# Refining a nanobody against a fungal cyanovirin-N domain

The target is a cyanovirin-N domain-containing protein from a sordariomycete fungus. The site is a group of strands with adjoining loops, where aromatic side chains lie beside charged ones.

Target sequence: MHFNFPVVLTTLALATAATADRLIVNHYGFLSGNTYTGTFVTKYDSYIIGNVDGCHTNPGVPALNRLCMDFGKRRGHFTFNGQGKRCLKETSNDFAHCSDDFAWATCSKLYYDEVKCTW

Starting nanobody (VHH): QVQLVESGGGLVQAGGSLRLSCAASGSTFPFLAMGWYRQAPGKQREVVATSFIGGVTNYADSVKGRFTISRDNDKNTVDLQMNNLKPEDTADYYCRAKDFDDFSDGLSYWGQGTQVTVSS

The predicted pose of the binder on its target:
């Protein structure tokens, strides 16, 4: 049964953000501090950055000049060469089971999706 | 092929100091964690100190205040400065490097170990 819904060919509504970039973050919460490791996801590929806490210049993504994350405010921004500032906002914070090596920590997977900059 | 090479072990009198060093080769990317484990005869291997990417460190309670871990991400090295050594610190010390994981068991690499003996 299913007549095609009219969004079938603009089907981007179900797979939105196909052109938007995102940062997927593993958060390790220790008594002594926090560790944030990230993977930057573009339309074409995913790039492991490693440490994404704070600001990083040339963090290992082609043409990505700068990535700045403020996990306390659940937001960030980035700039590709020759482009203006683009912004990230936390859209999901999923508790995860830590691997056995970090069983004494708290672990979360954070999703940061591109949004219009308001900051 | 990641390889870890430890150095700096040896015999030292109680109250003395040693500095262990571990160099990783075969990786072009900093590890999620690098650290030191130890195993004394007849005992299970235990974590001594861990340095995580981004600067967080953890220590076993038995070594806090006496041992200091430091990491150089550019060289993929991790050192353990051990001060005020005690006979109970006698063990084989192993360097470990852990690659990034997705909260699953990621790849870990181990050195062959370096012996530390603390005599009274």
């Amino acid at each position: 049964m299913h007549f095609n819904f009219p969004v079938v060919l603009t089907t981007l509504a179900l797979a939105t953000a196909a052109t938007a970039d995102r940062l997927i973050v593993n958060h390790y919460g220790f008594l002594s501090g926090n560790t944030y490791t990230g993977t930057f996801v573009t339309k074409y590929d995913s790039y492991i950055i490693g440490n994404v806490d704070g600001c990083h210049t040339n963090p290992g993504v082609p043409a990505l000049n700068r990535l700045c994350m403020d996990f306390g405010k659940r937001r960030g921004h980035f700039t590709f060469n020759g482009q203006g500032k683009r912004c990230l906002k936390e859209t999901s914070n999923d508790f995860a089971h830590c691997s056995d090596d970090f069983a004494w920590a708290t672990c979360s997977k954070l999703y940061y999706d591109e949004v219009k900059c308001t900051w | 092929q990641v390889q870890l090479v430890e150095s700096g072990g040896g015999l030292v009198q109680a109250g003395g100091s040693l500095r262990l060093s571990c160099a990783a080769s075969g990786s072009t990317f900093p590890f999620l964690a690098m650290g030191w484990y130890r195993q004394a005869p007849g005992k299970q291997r235990e974590v001594v100190a861990t340095s995580f990417i981004g600067g967080v460190t953890n220590y076993a309670d038995s070594v806090k205040g006496r041992f200091t871990i430091s990491r150089d991400n550019d060289k993929n090295t991790v050192d353990l400065q051990m001060n005020n050594l005690k006979p109970e610190d006698t063990a084989d010390y192993y360097c470990r490097a852990k690659d990034f994981d997705d909260f699953s068991d990621g790849l870990s690499y181990w050195g062959q170990g370096t012996q530390v003996t603390v005599s009274s």

Nothing here was measured: all structures and outcomes come from computational prediction. Residues are numbered sequentially along each chain, not by an antibody scheme.

Initially, the binder's CDR1 rests Phe29 on target Ile48 to Gly50, while CDR2 covers target Phe30. In CDR3, Phe103 lies between target Tyr28 and the Cys107 strand, and Arg96, Lys98 and Asp102 form salt bridges. Each mutant is built from, and compared with, the best design so far, called the parent.

## G54E/F100Y

G54E/F100Y is predicted to be highly unfavorable for binding. In the parent, binder Gly54 grazes target Asn51, and binder Phe100 lies against target Thr37, Ile48 and Gly50. The mutant has no reliable pose. A charged side chain replacing glycine, or a hydroxyl added to a packed ring, could be responsible.

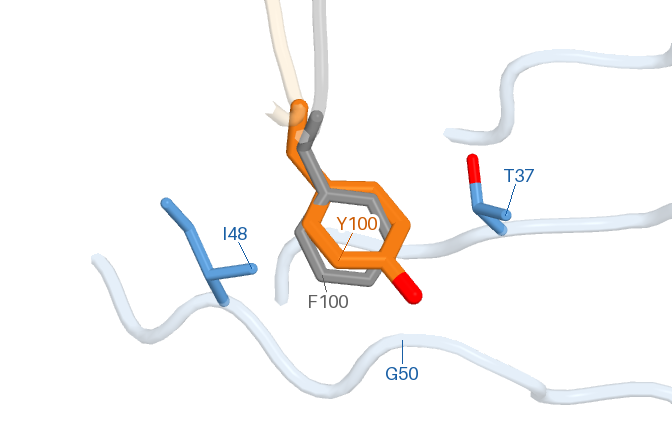
F100Y beside target Thr37, Ile48 and Gly50, with the old side chain gray, the new one orange and target residues blue. Here and below, any dashes link polar atoms that lie close in one sampled model; the description keeps to bonds found in a majority of the models.

## F52Y/N58L

With F52Y/N58L, the binder far outperforms the parent in the prediction. Binder residue 52 keeps target Phe30 and trades Phe102 for Thr35. Binder Leu58 gives up asparagine's hydrogen bond to target Ser32 and contact with Trp104, settling on Phe30 and Phe102, whose rings plausibly suit a nonpolar partner. Binder Tyr37 and Val47, in the framework, now reach target Asp101, although binder Lys98 loses its salt bridge there. Both substitutions are carried forward.

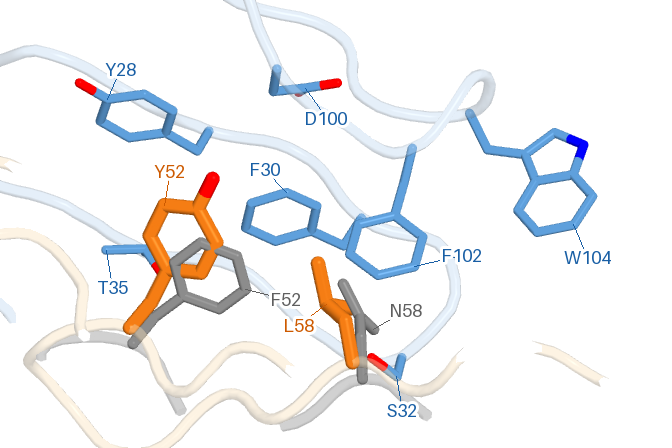
F52Y and N58L among target Phe30, Ser32, Thr35, Phe102 and Trp104.

## Y52F/G54N

Relative to the parent, Y52F/G54N greatly weakens the predicted association. The pair removes the hydroxyl from a binder ring touching target Phe30 and Thr35 and adds an amide near target Asn51. No dependable pose results. Since the starting design docks with Phe52, suspicion falls more on losing Gly54.

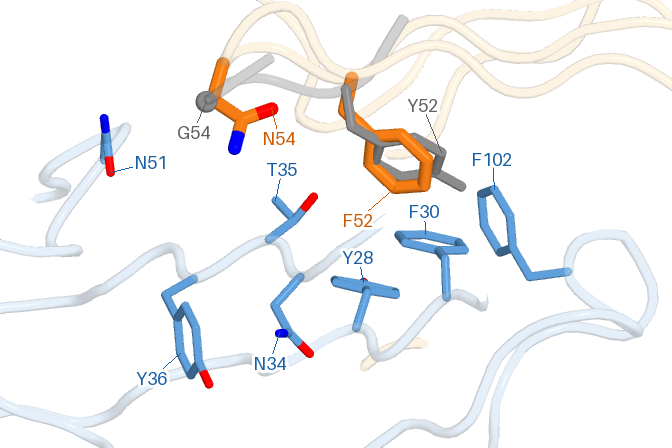
Y52F and G54N near target Phe30, Thr35 and Asn51.

## V56R/F103L

Should V56R/F103L be adopted, the target is expected to be held far more weakly. The parent's Val56 sits on target Phe30, Gly33 and Asn34, while its Phe103 spans Asn26, Tyr28, Ala96 and Cys107 to Lys109. The mutant cannot be placed with confidence. Arginine may be too long and polar for the first patch, or leucine too small for the second.

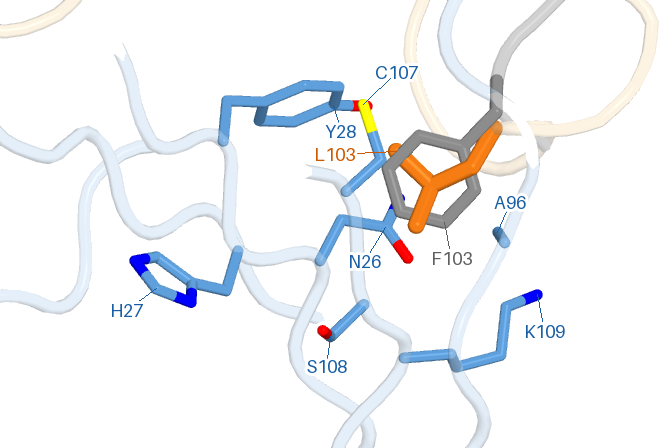
F103L beside target Asn26, Tyr28 and Cys107 to Lys109.

## I53F/D102K

The I53F/D102K mutant shows much poorer predicted binding. Its pose is unresolved. A bulky ring replaces the binder isoleucine touching target Asn51, and lysine replaces the aspartate paired with target Lys109. Turning that salt bridge into a repulsion is a plausible cause, though untested alone.

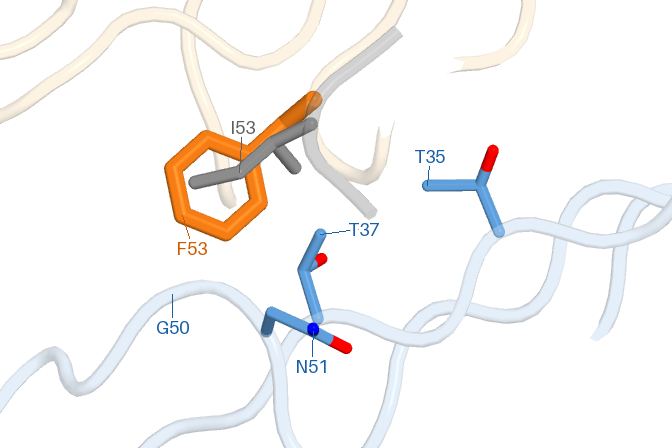
I53F near target Thr35, Thr37, Gly50 and Asn51.

## F29Y/F103N

The sequence containing F29Y/F103N binds far more loosely in the model. Binder residue 29 leaves target Ile48 to Gly50, and residue 103 loses its broad packing and its backbone hydrogen bond with target Ser99. Neither finds a stable replacement, and the salt bridge to target Lys109 also disappears. Both patches may prefer nonpolar rings.

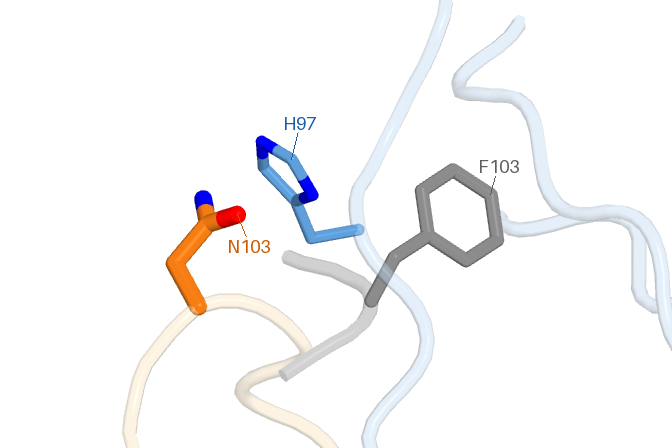
F103N near target His97, with the old binder laid onto the new pose.

## Y52L/S104A

The predicted effect of Y52L/S104A is strongly unfavorable. Binder Leu52 keeps target Phe30 but swaps Thr35 for Phe102, from which binder Val47 and Leu58 withdraw. Binder Ala104, like serine, only brushes target Ser99. The rearranged packing may matter, but these contacts do not explain so large a loss.

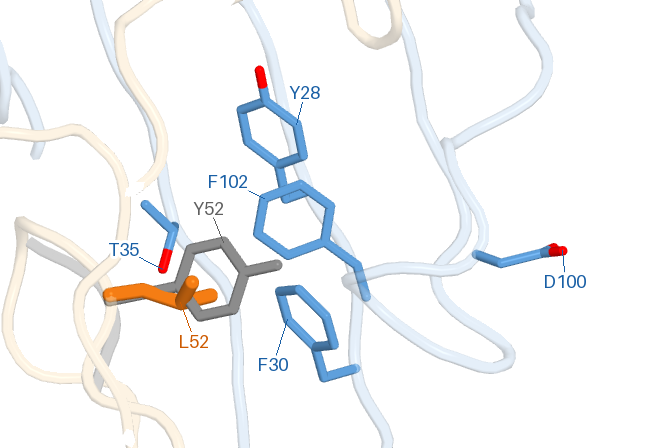
Y52L among target Tyr28, Phe30, Thr35 and Phe102.

## G54F/Y59F

Carrying G54F/Y59F, the binder is computed to fall far short of the parent. The original residues only skim target Asn51 and Phe102, respectively, yet the mutant has no credible pose. Acidic, polar and aromatic replacements of binder Gly54 have now accompanied this result, suggesting that CDR2 needs glycine's small size or backbone freedom.

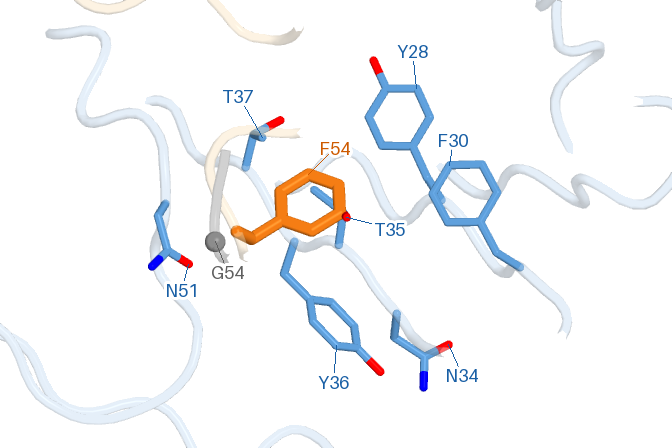
G54F near target Asn34, Thr35 and Asn51, with the mutant laid onto the parent's pose.

## F29V/D101S

Compared with the parent, F29V/D101S sharply weakens the modelled association. Binder Val29, perhaps too short, loses hold of target Ile48 to Gly50. Binder Ser101 retains the hydrogen bond to target Asn26, which uses its backbone. Around target Asp101, the binder regains the Lys98 salt bridge but loses its Tyr37 and Val47 contacts.

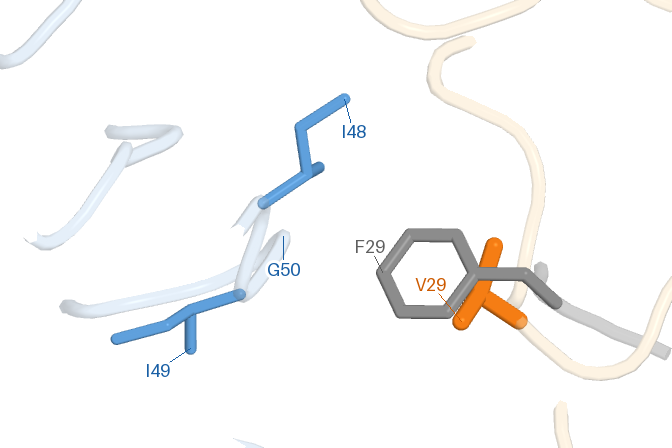
F29V beside target Ile48, Ile49 and Gly50.

## D102S/F103M

With D102S/F103M in place, the target is predicted to be held much less tightly. Binder Ser102 cannot form the salt bridge to target Lys109 and only grazes Tyr28. Binder Met103 touches the same residues as phenylalanine but lacks the backbone hydrogen bond with target Ser99. Reaching the same surface may not make up for a lost charge or a flat ring.

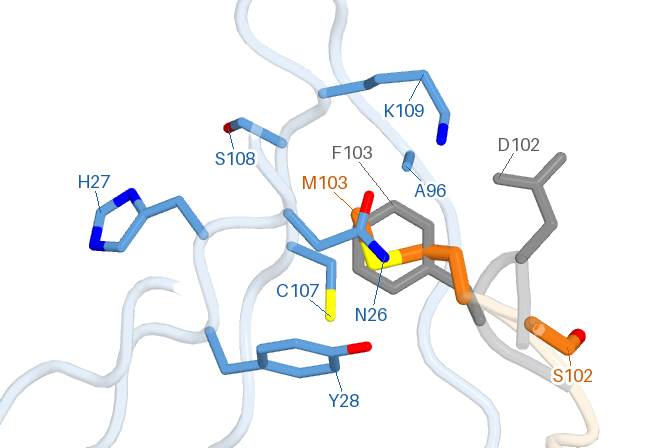
F103M and D102S near target Tyr28, Ala96, Cys107 and Lys109.

## V56Y/D105T

The V56Y/D105T mutant displays far poorer computed binding. Binder Tyr56 keeps target Phe30 and Gly33 and gains a hydrogen bond to Ser32, but leaves Asn34. Binder Thr105 loses aspartate's hydrogen bond to target Ser99, and the framework lets go of target Asp101. The new bond apparently cannot offset these losses.

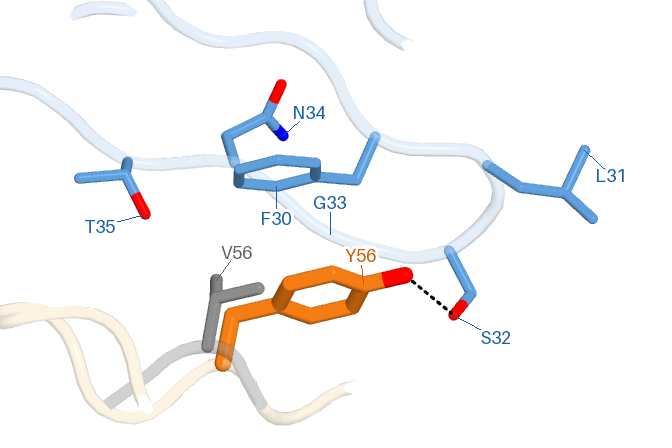
V56Y against target Phe30, Ser32, Gly33 and Asn34.

## F29Y/K98R

The sequence with F29Y/K98R is predicted to bind more loosely. Where lysine only skimmed the target loop, binder Arg98 hydrogen-bonds to Ser99, pairs with Asp101 and rests on Phe102. However, binder Tyr29 again leaves target Ile48 to Gly50, and some framework packing goes. Arginine suits an acidic loop, but any benefit is masked here.

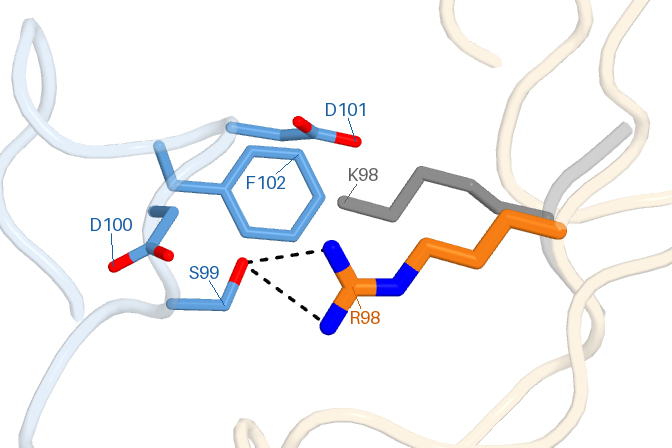
K98R beside target Ser99, Asp100, Asp101 and Phe102.

## L58N/F103I

L58N/F103I has a very unfavorable predicted effect on binding. Binder Asn58 recovers its hydrogen bond to target Ser32 at the expense of packing on Phe30 and Phe102. Binder Ile103 no longer reaches target Asn26 or Lys109, nor bonds with Ser99. Reduced nonpolar coverage at either site could account for the drop.

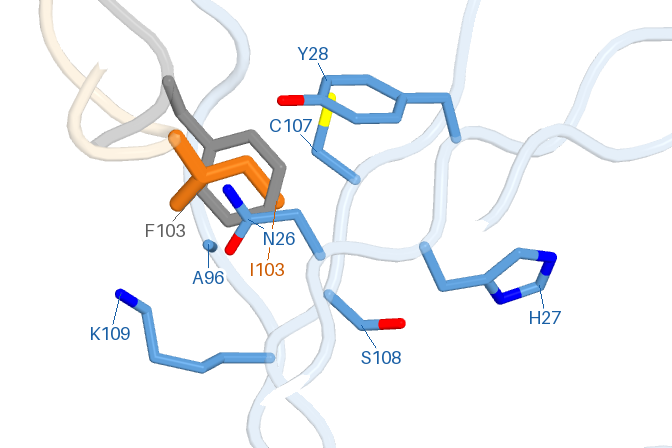
F103I among target Asn26, Tyr28, Ala96 and Lys109.

## L58N/D101L

With L58N/D101L, the modelled binder underperforms the parent by a wide margin. Binder Asn58 again exchanges aromatic neighbors for target Ser32, and binder Leu101 loses the backbone hydrogen bond to target Asn26. Both reversions at 58 fare badly, which is consistent with a preference for leucine, though neither isolates it.

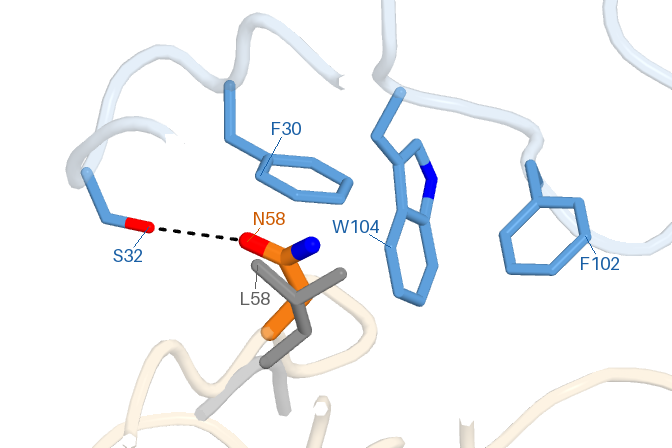
L58N near target Phe30, Ser32, Phe102 and Trp104.

## Y52V/F100M

Relative to the parent, Y52V/F100M strengthens the predicted association. Binder Val52 keeps target Phe30 and Thr35 while adding Phe102. Binder Met100 retains target Thr37 and Gly50 but not Ile48, and binder Phe29 slips off Ile49 and Gly50. At target Asp101, the binder's Lys98 salt bridge returns as its Tyr37 hydrogen bond goes. Smaller side chains may let the binder seat differently. Both substitutions enter the parent.

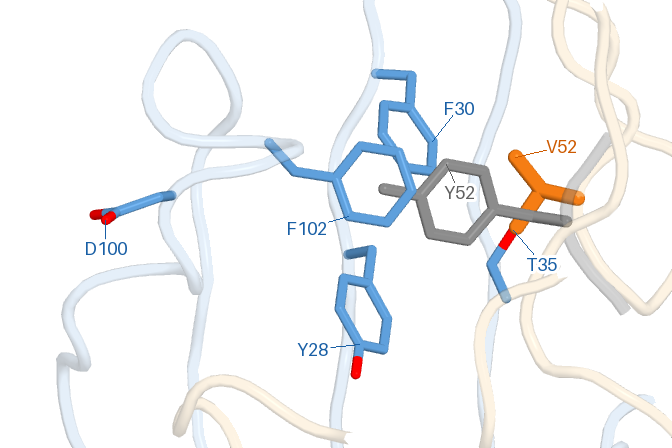
Y52V among target Phe30, Thr35 and Phe102.

## V52M/S104V

Should V52M/S104V be adopted, the target is expected to be held more tightly. Binder Met52 has the same partners as valine, and binder Val104 still only brushes target Ser99. Binder Lys98 takes over from Leu32 on target Phe102, while binder Asp105 comes close to the like-charged target Asp101. Flexible methionine may fit better, but the contacts do not establish why the pair helps. Both are kept.

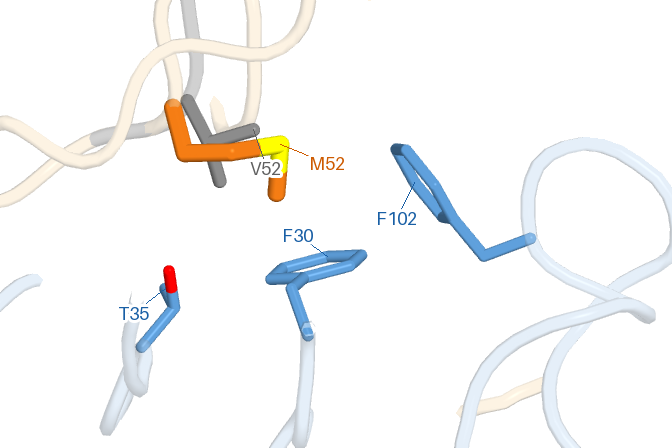
V52M against target Phe30, Thr35 and Phe102.

## M52F/I53L

The M52F/I53L mutant shows much poorer binding in the prediction. Binder Phe52 keeps target Phe30 and Phe102 but loses Thr35, and binder Leu58 comes off Phe30. Binder Leu53 still lies on target Gly50 and Asn51 and adds a backbone hydrogen bond to Thr35. The rigid ring may disturb neighboring packing, though leucine could share the blame.

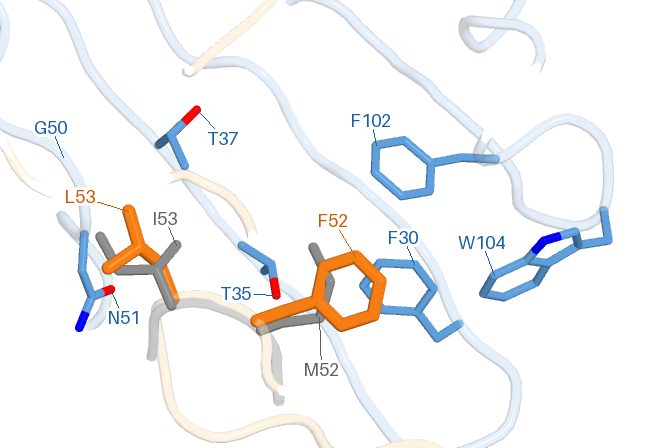
I53L and M52F near target Phe30, Thr35, Asn51 and Phe102.

## L32K/D101Q

The sequence containing L32K/D101Q is computed to bind far more loosely. In the parent, binder Leu32 rests on target Tyr28, and binder Asp101 hydrogen-bonds to target Tyr28 and Ser99. The mutant yields no trustworthy pose. A charge against the ring, or a longer, neutral hydrogen-bonding partner, could upset this arrangement.

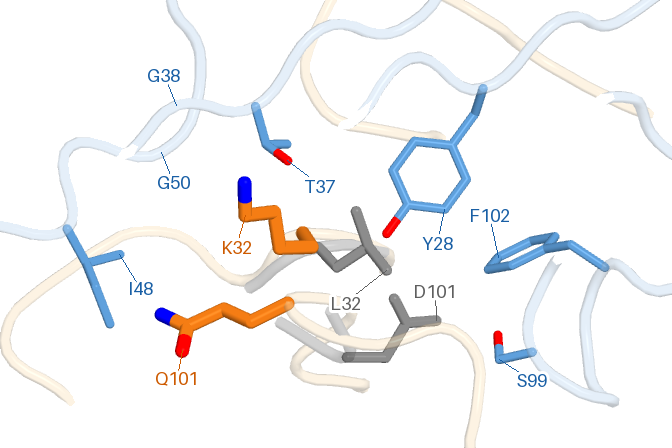
D101Q and L32K near target Tyr28, Ser99 and Phe102, with the mutant laid onto the parent's pose.

## What the target wants

The best design carries F52M/N58L/F100M/S104V. It is predicted to bind far better than the start, with a confidently modelled interface.

Final sequence: QVQLVESGGGLVQAGGSLRLSCAASGSTFPFLAMGWYRQAPGKQREVVATSMIGGVTLYADSVKGRFTISRDNDKNTVDLQMNNLKPEDTADYYCRAKDMDDFVDGLSYWGQGTQVTVSS

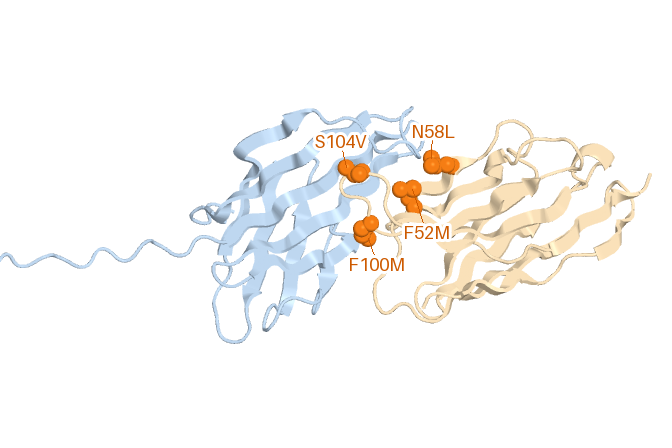
The final complex, with the target pale blue, the binder pale orange and side chains that differ from the start as orange spheres.

Because substitutions came in pairs, preferences at single positions are inferences. The predictions favor a nonpolar CDR2 face over target Phe30, formed by binder Met52, Val56 and Leu58. Every improved design touches both target Phe30 and Thr35 from position 52, with tyrosine, valine or methionine. Nearby, binder Ile53 and Gly54 appear worth keeping.

They also favor phenylalanine at binder position 103, spread from target Tyr28 to Lys109, with binder Leu32 on Tyr28 and binder Phe29 and Met100 on target Ile48 and Thr37. The charged positions need complementary partners: binder Arg96 and Lys98 for target Asp101, binder Asp102 for target Lys109, and binder Asp101 accepting hydrogen bonds from target Tyr28 and Ser99.

The predictions argue against replacing binder Gly54, Phe29 or Phe103, enlarging Val56, returning to phenylalanine or trying leucine at 52, removing the CDR3 acids, or trading nonpolar packing for a lone hydrogen bond.